A valine stands out on the target surface considered here, a small, greasy side chain on a helix, flanked by loops rich in acidic residues. The target is a thioredoxin-dependent peroxiredoxin from the Terrabacteria group, a member of a family of enzymes that reduce peroxides, and the binder was a miniprotein of 63 residues. All structures and outcomes below were computed, and none is an experimental measurement of binding.

Target sequence: MLQIGDYVDFNLPGTDGNDHKTEDYKGKVIVLYTYPRDNTPGCTVEAKRFRDLHEEIIKQNAIVIGINKNSMKSHHNFIDKHCLPFNLLVDKDLELLSVLGATKDETKVARKTYIISEKGDLENVFNTVKAKTHPNEVLEYLKNRS

Starting binder: MEFETREEALRELRRRYREAMARAGSREARRAAARAYMRGRRQIRRVVREGGSFASVKLHFPQ

In silico complex, binder last:
Amino acid sequence: MLQIGDYVDFNLPGTDGNDHKTEDYKGKVIVLYTYPRDNTPGCTVEAKRFRDLHEEIIKQNAIVIGINKNSMKSHHNFIDKHCLPFNLLVDKDLELLSVLGATKDETKVARKTYIISEKGDLENVFNTVKAKTHPNEVLEYLKNRS
Amino acid sequence: MEFETREEALRELRRRYREAMARAGSREARRAAARAYMRGRRQIRRVVREGGSFASVKLHFPQ
């Protein structure tokens, strides 16, 4: 799997109707959080916490992107139901998630967060077993990373 | 090597990726291995989407 300092190549469809590529985010920090499935209790708590902190995260020159292997339709329903202000990417075949090491048993999506620098390099990785507090942890990281 | 199924193609793709990452001595080598893995996933996805033969999947990894 990719290591800290490696470039994170991706090109995946997102809920805004665009393909999202690493180079599209040059100059911004990407908070890429992985989660098992849309609309499950733990995944919903995590998404809503990122939503609630979204403006503070943006102030750190960062963006939030969620990702799992669920369909575009599932992602749209998840966004609409919880008023999520950020994009979700579809990684149906575990293309990016596998190279990041965000899979369990080669078929399931783990709950992790990847901080990708302004240059597209992997900067940090978080295990996110505590969905309710993790987004605060990410915000504190962003405030102190310089 | 020709694959008959999606599962066979994915299993070999993962095996080659793990080997390439284990051999990689630089970030450039790891990036090349990750790109090769992603190319392989795209080929397999194309076969599934279009209903073609997995024998058309050709895996190319650096070193």

The valine is the target's V99. In the starting model, the binder's second helix laid A34, Y37 and M38 against it, while Y17 reached it from the first helix. Around this patch, binder arginines formed salt bridges with the target's D6, D9, D93, E95, E106 and D121. Each round made one or more swaps in the best design so far and was judged against that design.

Round 1 combined R14Q and R41I, and the modelled interface improved greatly. On the binder's first helix, R14 had formed a salt bridge with the target's E106, whereas Q14 hydrogen-bonded to the backbone of the target's M1. On the second helix, R41 had touched the target's D93 and E95, whereas I41 lay against E95 and V99. A branched hydrocarbon plausibly suits the neighbourhood of a valine better than a charged group does. The whole binder also shifted, with its R6 taking over the bridge to E106, its Y17 gaining the target's L2 and D6, and its R30 letting go of D6. Neither swap can be credited alone, and both were carried forward.

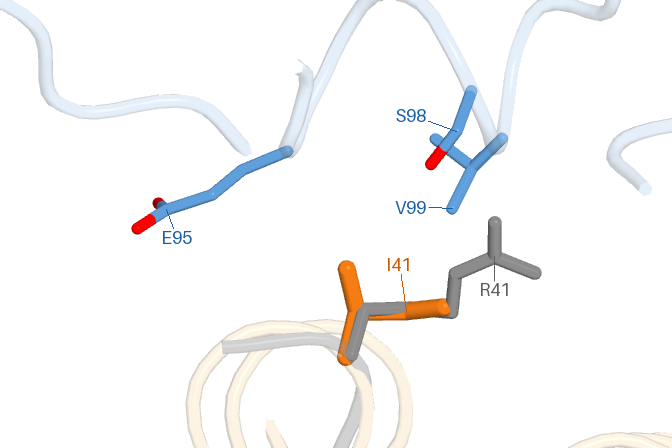
R41I beside the target's E95, S98 and V99, with the old binder laid onto the new pose; the old side chain is gray, the new one orange and target residues blue. Only one of the repeated predictions is pictured each time, with dashes for its possible hydrogen bonds; the description keeps to bonds found in a majority of the models.

Round 2 made the single swap Y37L, which brought another large improvement in the modelled interface. From the second helix, the tyrosine had hydrogen-bonded to the backbone of the target's M1 and rested on L2 and V99. Leucine gave up the hydrogen bond and nestled against M1 and V99. The binder's Q14 also settled onto M1, and its R45 gained a salt bridge with the target's E106. The likely lesson is that this nonpolar patch accommodates a compact aliphatic side chain more easily than a ring. L37 was kept.

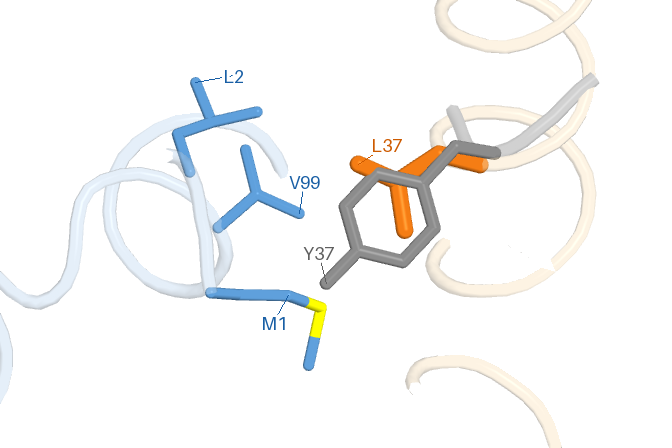
Y37L with the target's M1, L2 and V99.

In round 3, R35P and R49K together made the modelled interface deteriorate sharply. The contacts at these positions changed little: binder residue 35 only grazed the target's D9 before and after, and K49 kept the salt bridge with the target's D93, though without the arginine's close packing. Proline lacks a backbone NH and tends to disrupt helices, so it may have strained the second helix. The binder's E7 also came close to the like-charged E106 of the target. Both swaps were discarded, with their shares of the loss unresolved.

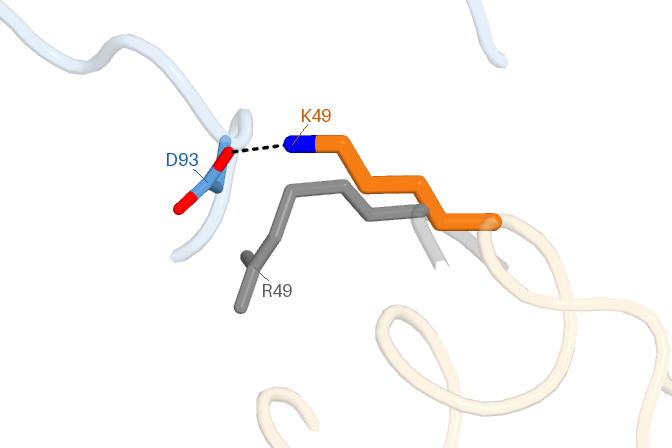
R49K with the target's D93.

Round 4 tried I41H, and the modelled interface deteriorated badly. Isoleucine had covered the target's E95, S98 and V99, but histidine reached only S98 and V99. Along the same helix, the binder's A34, M38 and R42 lost packing against the target's Y7, D9 and E95, respectively, and new polar contacts from R45 did not compensate. A flat, polar ring seems to have seated the helix less well than an aliphatic chain. I41 stayed.

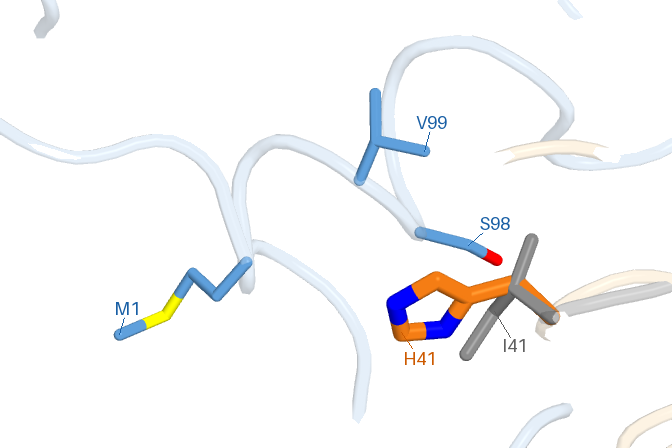
I41H with the target's M1, S98 and V99, the old binder laid onto the new pose.

With R18H and R27F in round 5, the modelled interface deteriorated. The binder's R18 had hydrogen-bonded to the target's Q3 and paired with D6, while histidine merely brushed Q3. R27, early in the second helix, had bound the backbone of the target's K119 and formed a salt bridge with D121, and phenylalanine rested on the target's Y7 instead. The binder's R30 picked up D121, but the loss of the original polar links probably weighed more. The pair was dropped.

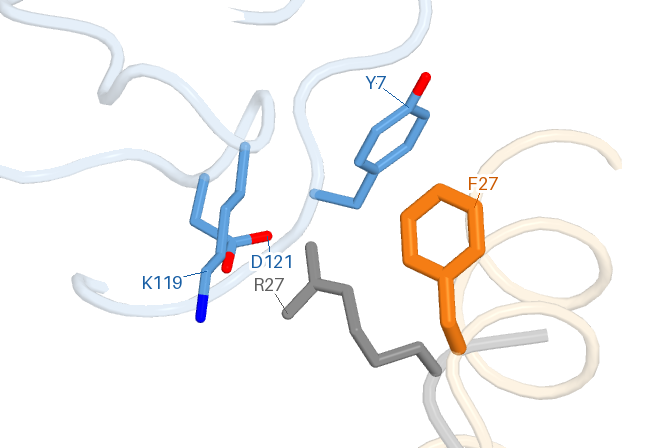
R27F with the target's Y7, K119 and D121.

Round 6 reversed a charge with R49E, and a large deterioration of the modelled interface followed. Arginine, far along the second helix, had lain against the target's D93 in a salt bridge. Glutamate put a negative charge beside that aspartate, and the binder's R45 also lost its links to the target's E106. Repulsion in this acidic region is the natural inference, and the swap was rejected.

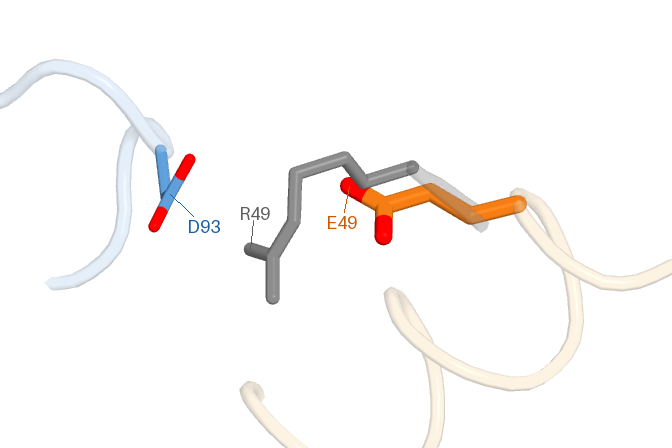
R49E with the target's D93.

R49F, in round 7, caused the modelled interface to deteriorate, though by less than glutamate had. Phenylalanine still leaned on the target's D93 but could not form a salt bridge, and a new hydrogen bond from the binder's R45 to the target's S98 did not make up for it. The series suggests that losing the positive charge was costly and reversing it costlier. R49 remained.

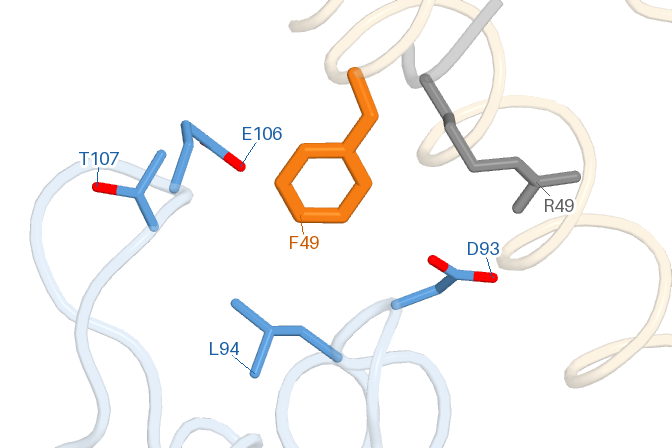
R49F with the target's D93, L94, E106 and T107.

Round 8 introduced L37F, and the modelled interface deteriorated steeply. Leucine had touched both M1 and V99 of the target, but phenylalanine held only V99, and the binder's Y17 no longer lay against the target's D6. Since tyrosine had also fared much worse than leucine here, the trouble probably lay in the bulk and shape of the ring more than in the hydroxyl group. L37 was retained.

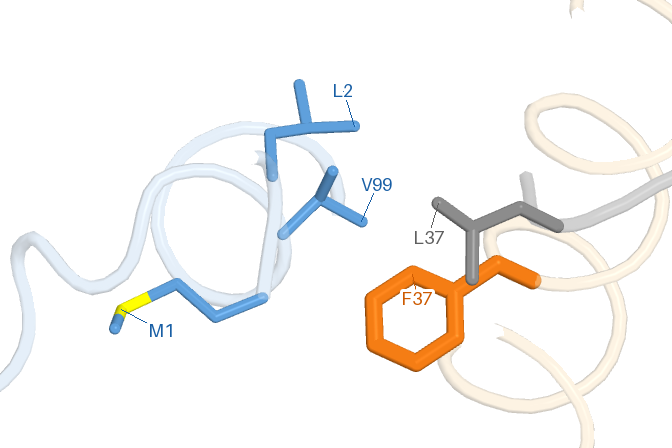
L37F with the target's M1, L2 and V99.

Round 9 paired Y17K with R27K, and the modelled interface deteriorated severely. The variant could not be placed on the target with confidence, so its new contacts are unknown. It had lost the binder's Y17, which covered the target's L2 and hydrogen-bonded to D6, along with R27's hold on the target's K119 and D121. Lysine offers neither a ring nor arginine's broad hydrogen-bonding head, but either swap could have been responsible. Neither was kept.

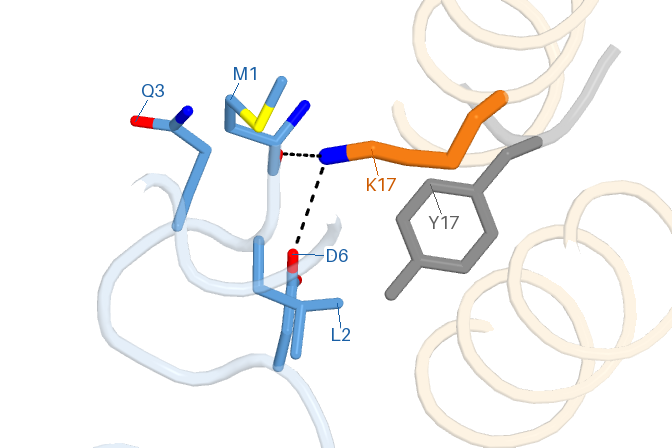
Y17K with the target's M1, L2, Q3 and D6.

A large deterioration of the modelled interface also came in round 10, from L10E and A34T. The binder's L10 had only skimmed the target's M1, and its A34 had sat against the target's Y7. No reliable pose emerged for the variant. Threonine may have crowded a space suited to alanine, or glutamate may have disturbed the packing of the binder's own helices, but the contacts cannot decide the matter. Both swaps were abandoned.

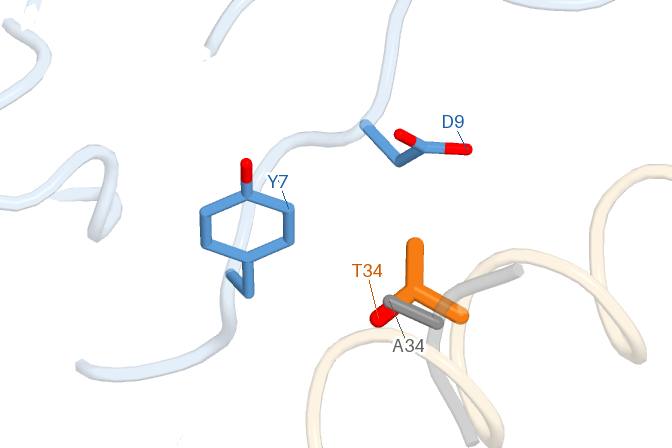
A34T with the target's Y7 and D9.

In round 11, R31I and R35Y improved the modelled interface. Both positions lie on the second helix. I31 rested on the target's Y7, as the arginine had, and Y35 made firm contact with the target's D9, which R35 had hardly reached. The binder's L13 gained the target's M1 and its R45 gained packing on E95, although Q14 lost its hydrogen bond to M1. Fuller surface contact may explain the benefit, but neither swap was tested alone. Both entered the best design so far.

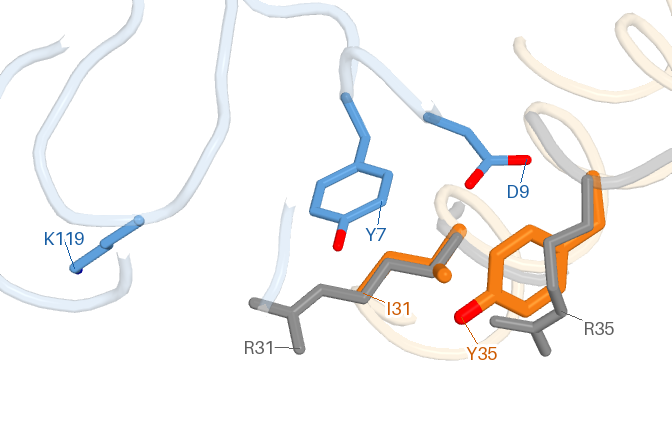
R31I and R35Y with the target's Y7, D9 and K119.

Round 12, with I41M and R45N, left the modelled interface essentially unchanged. Methionine covered the target's E95, S98 and V99 just as isoleucine had, consistent with a preference for a nonpolar chain there. The binder's R45 had hydrogen-bonded to the backbone of the target's D93 and E106 and lain along L94 and E95. Asparagine bonded to the backbone of D93 and L94, and to S98, so a neutral polar residue could apparently serve in this combination. With no clear gain, the pair was not adopted.

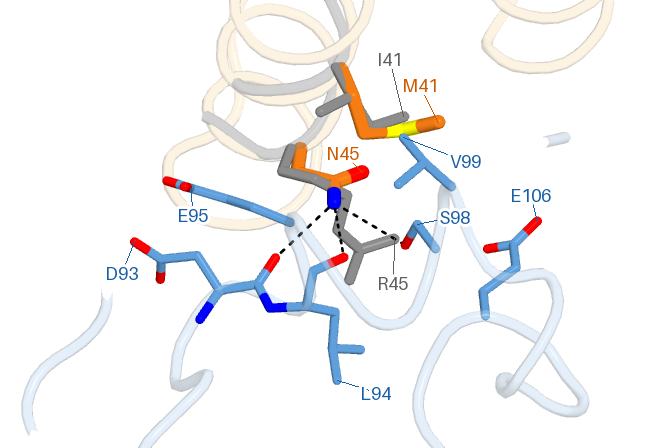
R45N and I41M with the target's D93, L94, E95, S98, V99 and E106.

Y17A and R27M made the modelled interface deteriorate drastically in round 13. Alanine removed the ring that had met the target's L2 and D6, and methionine removed the charge that had paired with the target's D121. The prediction settled on no trustworthy arrangement. As in round 9, the same two binder positions changed together, so their separate importance remained unknown. Y17 and R27 stayed.

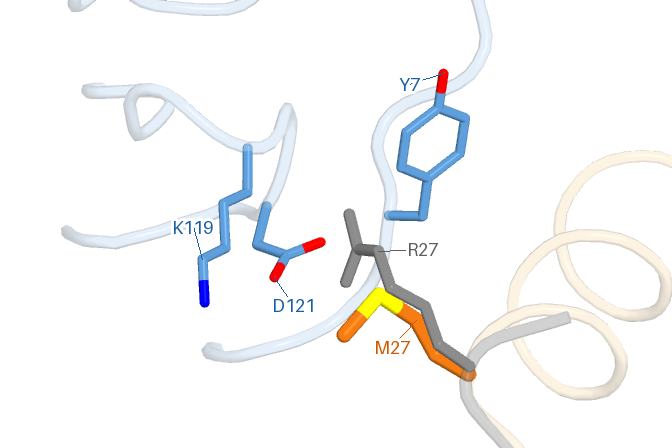
R27M with the target's Y7, K119 and D121, the variant laid onto the earlier design's pose.

Round 14 brought I31V and L37E, and the modelled interface deteriorated greatly, again leaving the binder's position uncertain. I31 had lain on the target's Y7, and L37 by now touched the target's M1, L2 and V99. Shortening isoleucine to valine is a mild change, whereas burying a carboxylate among nonpolar groups is usually expensive. L37E is therefore the likelier cause, though it was not isolated. Both swaps were set aside.

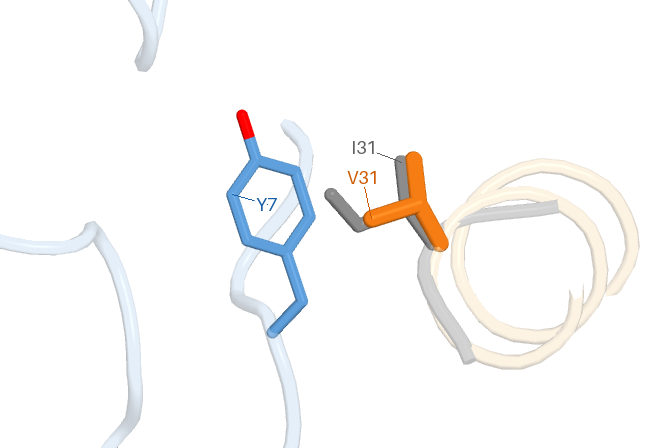
I31V with the target's Y7, the variant laid onto the earlier design's pose.

In round 15 the modelled interface deteriorated after the conservative swap R18K. In the best design so far, this first-helix arginine made only glancing contact with the target's Q3. Lysine found no lasting partner, and the binder's L13 slipped off the target's M1. Such small changes do not fully explain the result. R18 was kept.

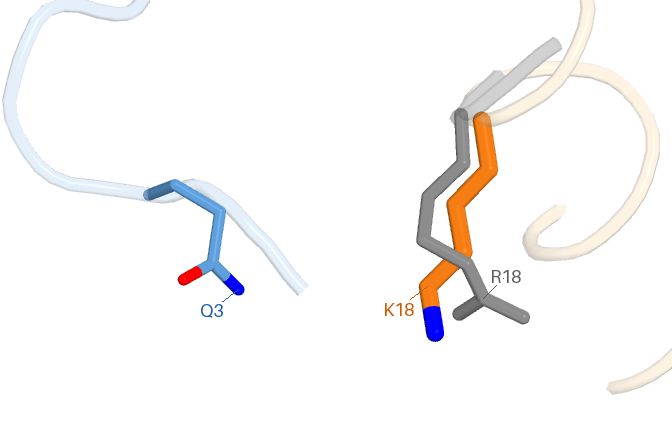
R18K with the target's Q3.

Round 16 tested R45E, and the modelled interface deteriorated. Glutamate hydrogen-bonded to the target's S98 but lost the arginine's contacts with D93, L94, E95 and E106. The binder's R6 also lost its salt bridge to E106, and its L13 left the target's M1. Given that asparagine had been tolerated alongside I41M, the cost plausibly came from lost backbone bonds and added negative charge among the target's acids. The swap went no further.

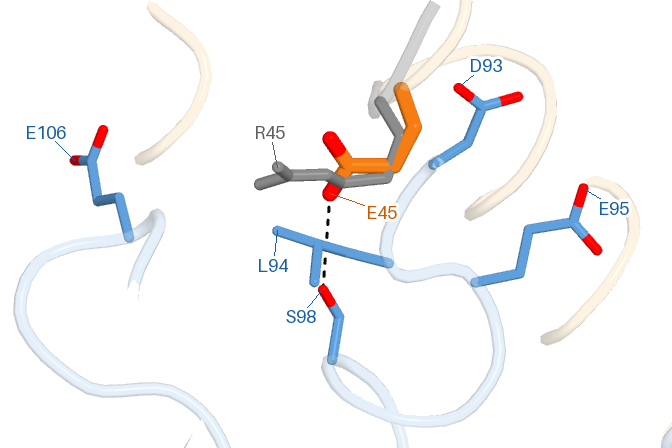
R45E with the target's D93, L94, E95, S98 and E106.

R30K and L37A, in round 17, led the modelled interface to deteriorate. The binder's R30 had formed a salt bridge with the target's D6, and its L37 had filled the space by the target's M1, L2 and V99. Neither replacement held a persistent contact, and the binder's Q14 and M38 lost the target's M1 and D9, although M38 gained L96. Alanine was presumably too short, but the missing bridge may also have mattered. The pair was rejected.

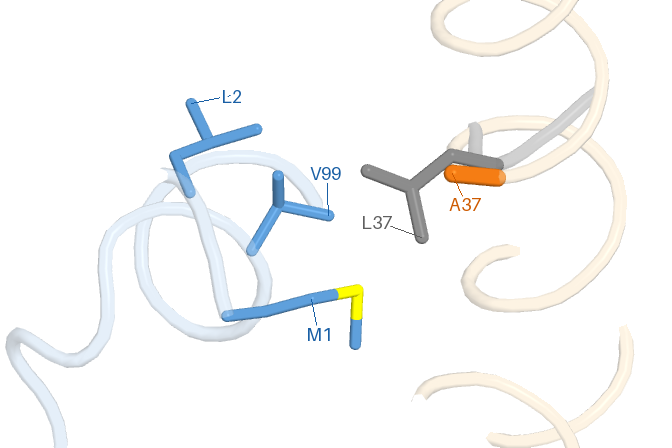
L37A with the target's M1, L2 and V99.

Round 18 joined M38I to R45V, and the modelled interface deteriorated substantially. The binder's M38 had stretched across the target's D9, E95 and V99, and isoleucine no longer reached E95. V45 touched only the target's D93, with no side-chain group able to hydrogen-bond to the backbone, and the binder's R49 lost its packing on D93. Shorter reach and lost polar bonds could both have contributed. Neither swap was carried forward.

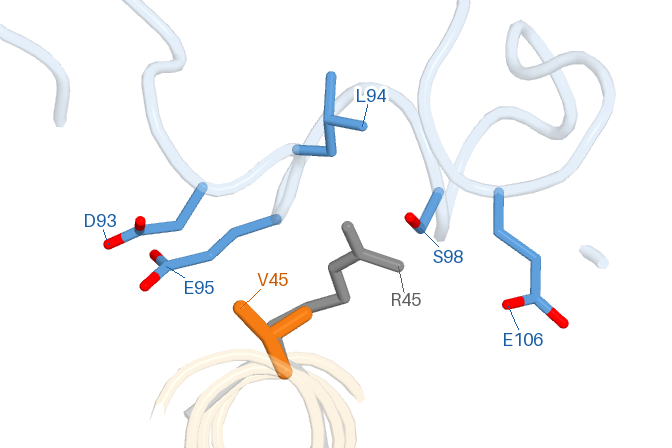
R45V with the target's D93, L94, E95, S98 and E106.

After I31K and L37V in round 19, the modelled interface was about the same. K31 still lay on the target's Y7 and added a salt bridge with the target's E23. V37 kept the target's M1 but lost L2 and V99, while the binder's M38 gained L96. The new contacts may have offset the lost ones, or valine may simply have been adequate. The best design so far stayed as it was.

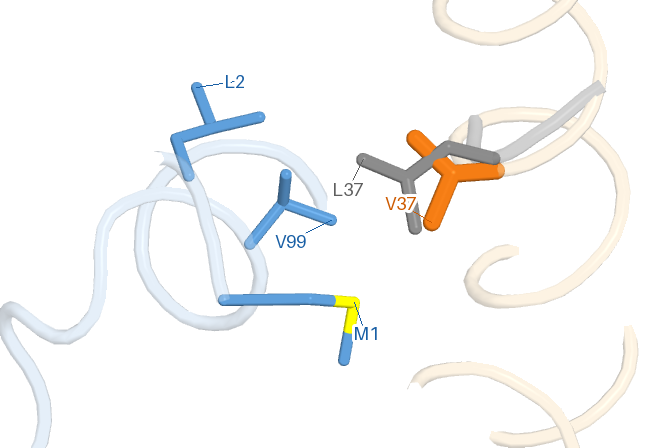
L37V with the target's M1, L2 and V99.

The best design overall was the one from round 11, carrying R14Q, R31I, R35Y, Y37L and R41I. Its modelled interface was greatly improved over the start and was predicted with confidence.

Final binder: MEFETREEALRELQRRYREAMARAGSREARIAAAYALMRGIRQIRRVVREGGSFASVKLHFPQ

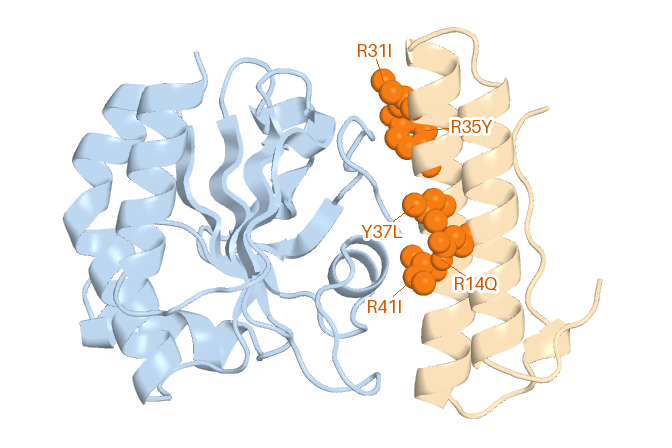
The final complex, with the target pale blue, the binder pale orange and the side chains that differ from the start shown as orange spheres.

For this target, the predictions favor an aliphatic centre with polar and positively charged edges. Binder positions 37, 38 and 41 cover the target's V99 and its surroundings. Leucine is best supported at 37 and isoleucine at 41, with valine and methionine, respectively, tolerated in paired swaps, and the long M38 reaches from the target's D9 to E95. Beside this centre, the favored design sets Q14 and Y17 against the target's N-terminal segment, I31 and the small A34 against its Y7, and Y35 against its D9, although these choices were never tested singly.

At the edges, the predictions favor arginine at 49 facing the target's D93, a hydrogen-bond donor at 45 that can reach the target's backbone, and arginine over lysine at 18. The salt bridges from R27 to the target's D121 and from R30 to its D6 appear worth keeping, on the evidence of paired swaps. The clearest things to avoid are aromatic rings at 37, histidine at 41 and negative charge at 45 or 49. Glutamate or alanine at 37 and proline within the second helix are also suspect.